# A nanobody against a clostridial FAS1-like dehydratase domain

A glutamine in one of the target's strands is held in different ways at once: it pairs backbone to backbone with the nanobody's CDR3 and also hydrogen-bonds to a framework tryptophan. The target is a FAS1-like dehydratase domain-containing protein from Clostridia.

Target sequence: MLCKELIGRESEPIPLKIRIEEVRRFAEAIGVRFDNQVPVTFVGTLLQANIPGIQLSIPGTIHGEQKITYYRPLNVGDSLTYKKKIKDIYERSGRSGIKTFVELETTGYDLAGELVFSSTSVLIAPSKEDGK

Starting nanobody: EVQLVESGGGLVQAGGSLRLSCAASGFTFSITQMDWYRQAPGKQRVVVASITSSGNTNYSNSVKGRFTISRDNAKNTVYLQMNSLKPEDTAVYYCAAEVSLSFNVVYMNWGQGTQVTVSS

Computed backbone of the complex, before any changes:
């Protein structure tokens, strides 16, 4: 299921409209001032896009660190398109056996094609038995 | 390395209560804002509550008055007390740590999630 052949695969483009009510609800729940600029952690909710040929919702998957880089602020009313890409798949030895890590990249563009944000997320698949 | 481990989920009848815990390690917990998010099947992950390092709390309107977030800095643990549970509260609940290191770069760290199922 998770194998190195999947490195480089991308999701279908996903449209994203930054709507005022969604931003207001988010800002209120995280205790930041609501204004035209979108809270910097809002993009973190975009972890779940499908990638062709991959089931990312494997039971027991641990969501790790997410890094979000902005090339400009997101604003209320922005229309964007984003894609998810498998940037890497690698294994590390751990206390409970071999763990598989999936590094996902999300890139968001405006309608003019300019890069607005990028995000890297690490997912950790459940431990598996040695040598199997 | 940052680790967040949620626990306390389970099956509960509507109107019931659950208390979730999130044990944190690998960062300076006492200065870090902690959040609870939830994700229902087929839906986007949404934030439900937050607590600042100084203990200031905020809630989404859908849980305000029913859920209480709290923290224990001596135990590096954040809690979510969930009362008056409804079937629409059914979701996987995640704790998150917000770390901002510079103007245009933000780090978030997520836990593994704990399932809450509210039956009618």
């Amino acid at each position: 299921m998770l194998c190195k052949e999947l490195i480089g695969r991308e999701s279908e483009p996903i449209p994203l409209k930054i709507r005022i009510e969604e931003v207001r609800r988010f800002a209120e729940a995280i205790g930041v001032r609501f204004d035209n600029q979108v809270p910097v952690t809002f993009v973190g909710t975009l972890l779940q896009a499908n990638i062709p040929g991959i089931q990312l919702s494997i039971p027991g998957t641990i969501h790790g660190e997410q890094k979000i880089t902005y090339y400009r602020p997101l604003n209320v009313g922005d229309s964007l398109t984003y894609k998810k890409k498998i940037k890497d798949i690698y294994e590390r030895s751990g206390r409970s056996g071999i763990k598989t890590f999936v590094e996902l990249e999300t890139t968001g563009y405006d309608l003019a094609g300019e890069l607005v944000f990028s995000s890297t997320s690490v997912l950790i698949a459940p431990s598996k038995e040695d040598g199997k | 390395e940052v680790q967040l481990v949620e626990s306390g989920g389970g099956l509960v009848q509507a109107g019931g209560s659950l208390r979730l815990s999130c044990a944190a390690s690998g960062f300076t917990f006492s200065i870090t804002q902690m959040d609870w998010y939830r994700q229902a099947p087929g839906k986007q992950r949404v934030v439900v509550a937050s607590i600042t390092s100084s203990g200031n709390t905020n809630y989404s309107n859908s849980v305000k008055g029913r859920f209480t977030i709290s923290r224990d800095n001596a135990k590096n643990t954040v809690y979510l007390q969930m009362n008056s549970l409804k079937p629409e509260d059914t979701a996987v609940y995640y704790c998150a740590a917000e770390v901002s290191l510079s103007f245009n770069v933000v780090y978030m760290n997520w836990g593994q999630g704990t399932q809450v199922t509210v039956s009618s």

All structures and binding effects here come from computation, not experiment. Numbering is sequential along each chain, with no antibody scheme. Each variant is compared with the reference, the best design so far.

## The paired strand and the helix beside CDR2

Tyr107→Ile changes a CDR3 residue that lies against Glu65 and Lys67 of the target strand. The variant is a better predicted binder and becomes the reference. Isoleucine keeps both neighbors, while binder Asn104 and Val106 gain packing against target Tyr70 and Ile68, and binder Asn109 loosens from target Glu65. A β-branched side chain favors an extended backbone, which may help the strands pair.

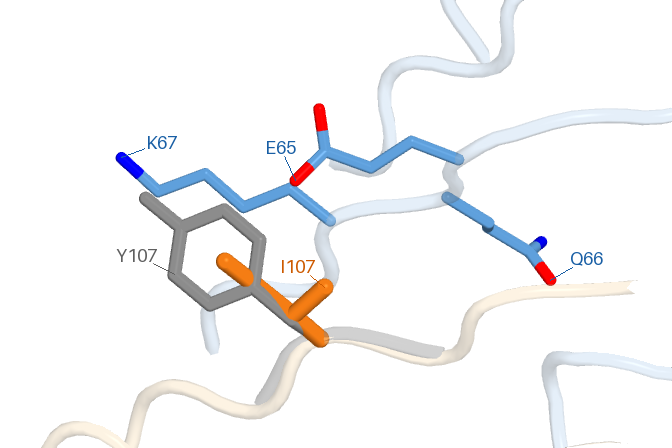
Tyr107→Ile, with the old side chain in gray, the new one in orange, and target Glu65, Gln66 and Lys67 in blue. Each close-up shows one of several predicted models, with close polar atoms joined by dashes; the description keeps to bonds found in a majority of the models.

Asn58→Met replaces a CDR2 residue touching target Ala29 and Gly31, at the end of a helix. Predicted binding is greatly reduced, and the nanobody has no reliable placement. A long, flexible side chain may fit poorly so near the target backbone.

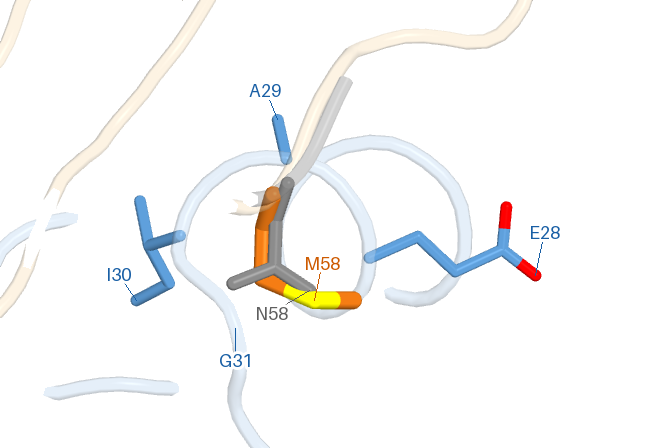
Asn58→Met beside target Glu28 through Gly31.

Asn104→Trp and Met108→Thr come together in CDR3. Asn104 packs against target Tyr70 and hydrogen-bonds to its backbone, while Met108 rests on target Thr41 and pairs with the backbone of target Gln66. The result is a large predicted loss. No dependable complex emerges, and this variant alone cannot separate the mutations.

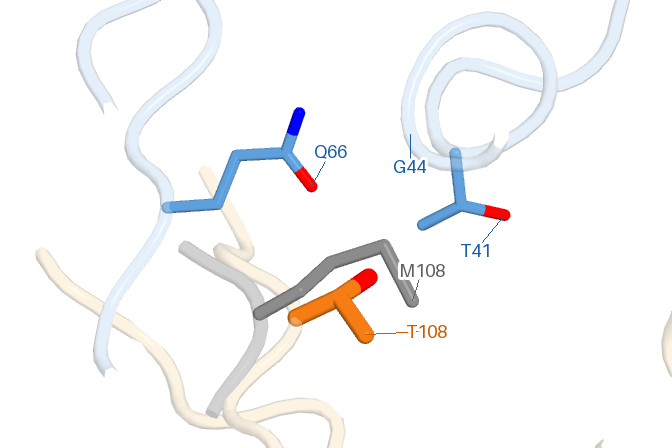
Met108→Thr laid onto the reference pose, with target Thr41, Gly44 and Gln66.

Met108→Thr is next paired with Asn109→Tyr, replacing both the methionine on target Thr41 and an asparagine that only grazes target Gly64 and Glu65. The variant is predicted to bind far worse, and its position is uncertain. Threonine's short reach or tyrosine's bulk could be responsible.

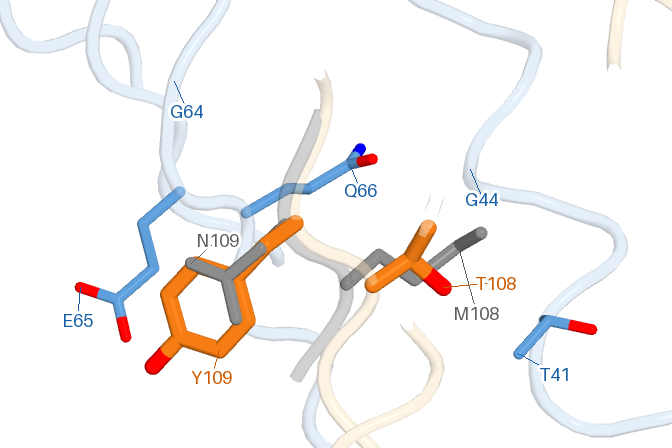
Met108→Thr and Asn109→Tyr laid onto the reference pose, with target Thr41, Gly44 and Gly64 through Gln66.

## Around target Thr41 and Ile30

Leu101→Phe alters a CDR3 residue with no lasting target contact. This is a poorer predicted binder. The ring reaches target Val40 and Thr41, but the nanobody sits differently, so the new packing may come at the expense of the overall fit.

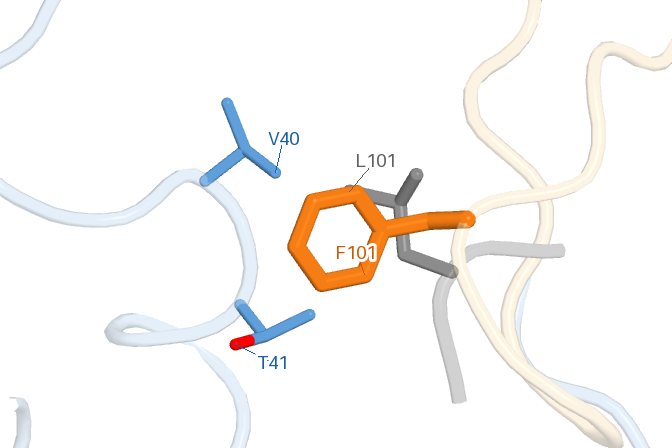
Leu101→Phe near target Val40 and Thr41, with the old binder laid onto the new pose.

Met108→Pro again changes the residue that covers target Thr41 and pairs with target Gln66. It is predicted to destabilize the complex severely, leaving no trustworthy pose. Proline lacks an amide hydrogen and may disrupt strand pairing; like threonine, it also lacks methionine's reach.

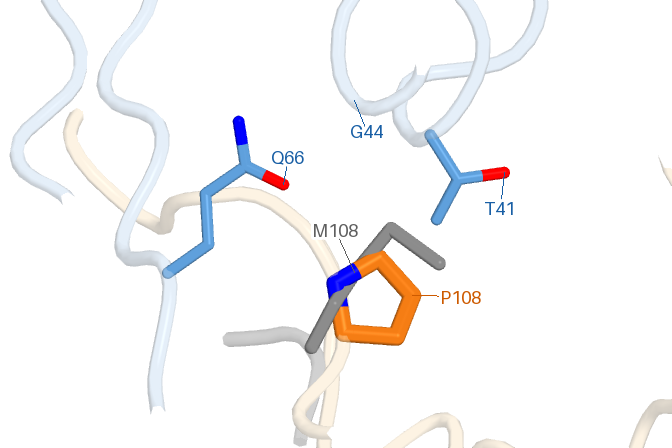
Met108→Pro laid onto the reference pose, with target Thr41, Gly44 and Gln66.

Asn58→Val puts a branched, nonpolar group where the amide meets target Ala29 and Gly31. The predicted loss is large, and the binding geometry is unresolved. Valine is short, so length cannot be the whole issue here; shape may matter too.

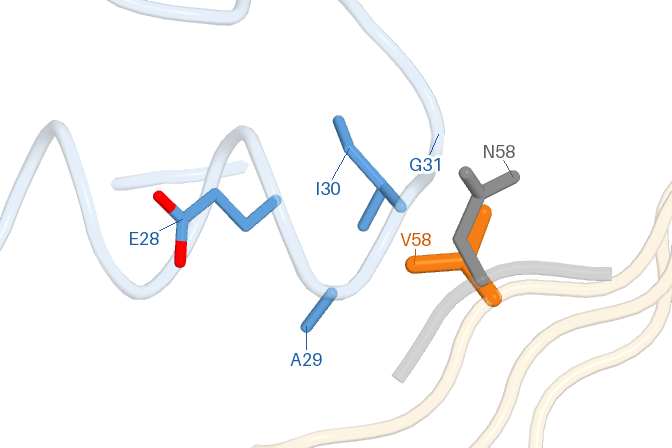
Asn58→Val beside target Glu28 through Gly31.

Gln33→Asn shortens a CDR1 side chain that hydrogen-bonds to the backbone of target Ile30. The variant is a far poorer predicted binder and cannot be placed with confidence. The shorter amide plausibly falls short of its partner.

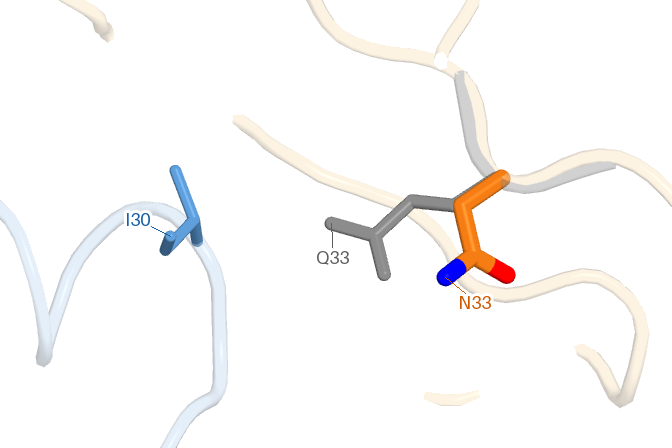
Gln33→Asn laid onto the reference pose, with target Ile30.

## CDR3 between target Tyr70 and Thr41

Asn104→Trp, now alone, replaces the residue packed and hydrogen-bonded against target Tyr70. Predicted binding is sharply reduced, with no well-defined complex. The indole may be too bulky for a spot suited to a small polar residue. This mutation suffices for a large loss, so its earlier pairing says little about Met108→Thr.

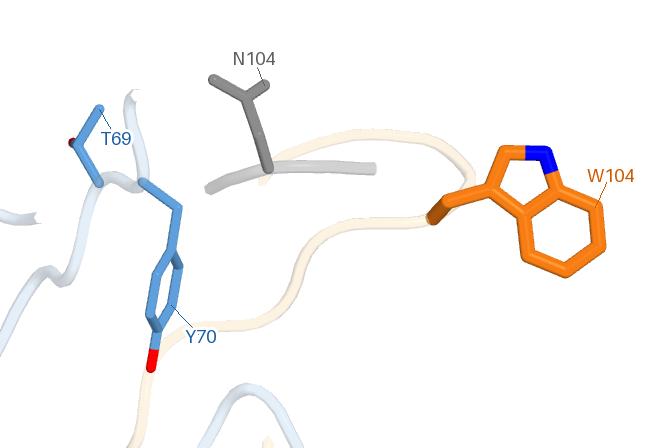
Asn104→Trp laid onto the reference pose, with target Thr69 and Tyr70.

Glu98→Ile and Val99→Thr change the start of CDR3, where Glu98 touches target Thr41 and Val99 has no consistent partner. The pair brings a large predicted gain and joins Ile107 in the reference. Ile98 still meets target Thr41, and Thr99 stays off the interface. Binder Asn61 gains a hydrogen bond to target Glu28, and binder Asn109 returns to target Glu65. Meanwhile, binder Gln33 loses its bond to target Ile30, and binder Asn58 leaves target Ala29. A hydrocarbon may suit the methyl group of target Thr41 better than a charge does, but neither mutation is tested alone.

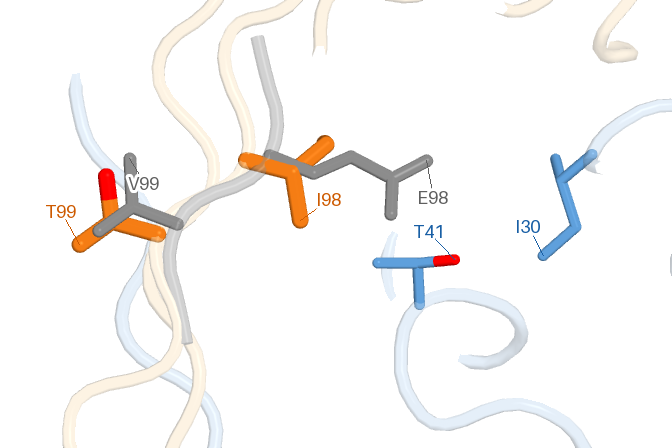
Glu98→Ile and Val99→Thr with target Ile30 and Thr41.

Asn104→Val removes the side-chain amide from the binder residue that bonds to and leans on target Tyr70. The variant is predicted to bind much worse. Backbone pairing survives, but the additional hydrogen bond and the packing there disappear. Binder Ile98, Val105 and Val106 also lose packing against target Thr41, Thr69 and Ile68, respectively. Together with the tryptophan result, this suggests that the amide anchors this end of the strand.

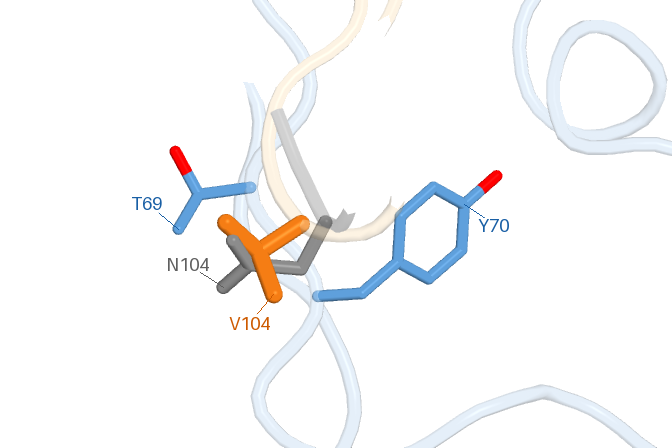
Asn104→Val with target Thr69 and Tyr70.

Phe103→Pro changes the adjacent binder residue, which makes no persistent target contact. Predicted binding is improved, and the mutation is carried forward. Proline only brushes target Val40, and binder Val105 loses contact with target Thr69, so the contacts do not explain the gain. Proline may stiffen the loop leading into the strand.

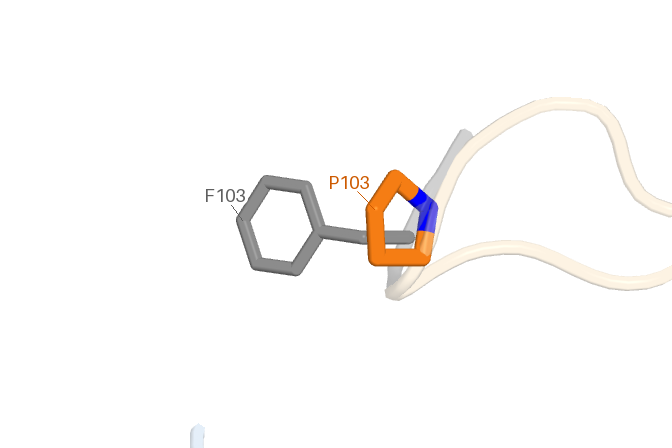
Phe103→Pro, with no target residue near enough to be drawn.

## The helix end and the strand's charged face

Asn58→Gln lengthens the CDR2 amide, which in this reference sits against target Ile30 and Gly31. The outcome is a predicted loss. Glutamine keeps both contacts and binder Val105 regains target Thr69, leaving no evident cause, though added flexibility may carry a cost.

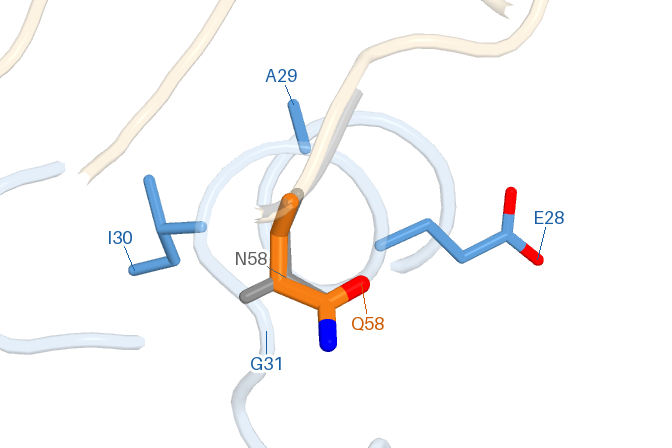
Asn58→Gln beside target Glu28 through Gly31.

Val105→Lys and Asn109→Asp replace binder residues lying against target Lys67 and Glu65, respectively. The pair is predicted to destabilize the complex greatly, and no credible pose results. Each mutation would set a charge beside a like charge, so repulsion is plausible, although their shares are unknown.

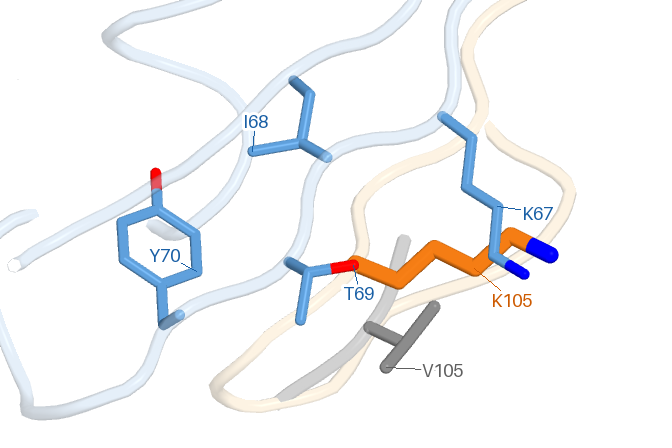
Val105→Lys laid onto the reference pose, with target Lys67 through Tyr70.

Asn58→Pro places a ring where the binder's asparagine meets target Ile30 and Gly31. Predicted binding is essentially unchanged, and the reference keeps asparagine. Proline holds those contacts and adds target Ala29, whose backbone gains a hydrogen bond from binder Ser50, while binder Arg45 loses target Leu47. These changes may offset each other, and an amide appears dispensable here.

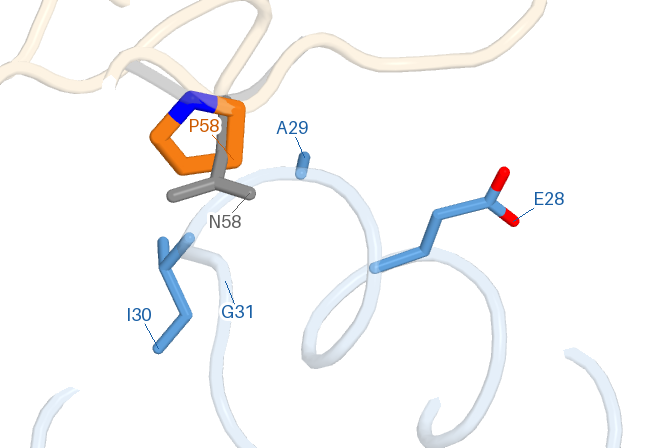
Asn58→Pro beside target Glu28 through Gly31.

## The whole interface

The best design carries Glu98→Ile, Val99→Thr, Phe103→Pro and Tyr107→Ile. It is a far better predicted binder than the start, with a confidently modelled interface.

Final sequence: EVQLVESGGGLVQAGGSLRLSCAASGFTFSITQMDWYRQAPGKQRVVVASITSSGNTNYSNSVKGRFTISRDNAKNTVYLQMNSLKPEDTAVYYCAAITSLSPNVVIMNWGQGTQVTVSS

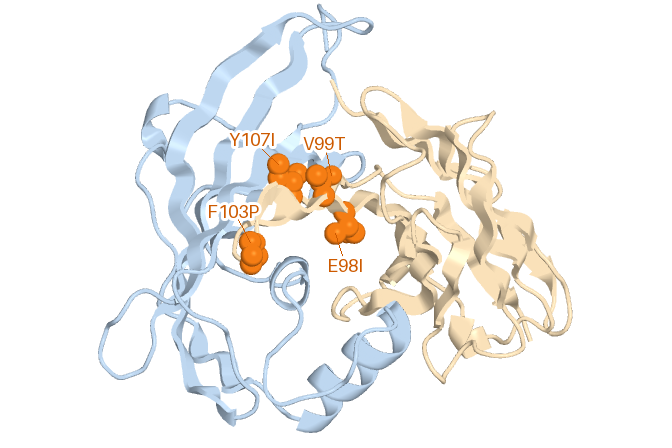
The final complex, with the target in pale blue, the binder in pale orange, and side chains that differ from the start as orange spheres.

The predictions favor a binder that extends the target's sheet, with binder Asn104, Val106, Met108 and Trp110 pairing with the backbones of target Tyr70, Ile68, Gln66 and Gly64. Along CDR3 they prefer proline at 103, a small amide at 104, isoleucine over tyrosine at 107, and probably a long nonpolar side chain at 108. Ile98, against target Thr41, is favored together with Thr99.

On the helical side, binder Tyr37 and Val47 cover target Phe26, and binder Arg45 and Asn61 hydrogen-bond to target His63 in the nearby strand and Glu28, though none of these is varied. Binder position 58 does best with compact asparagine or proline.

The predictions argue against methionine, valine or glutamine at binder position 58, phenylalanine at 101, tryptophan or valine at 104, and proline at 108. They also disfavor shortening binder Gln33 while it bonds to target Ile30, and placing like charges opposite target Glu65 and Lys67 together.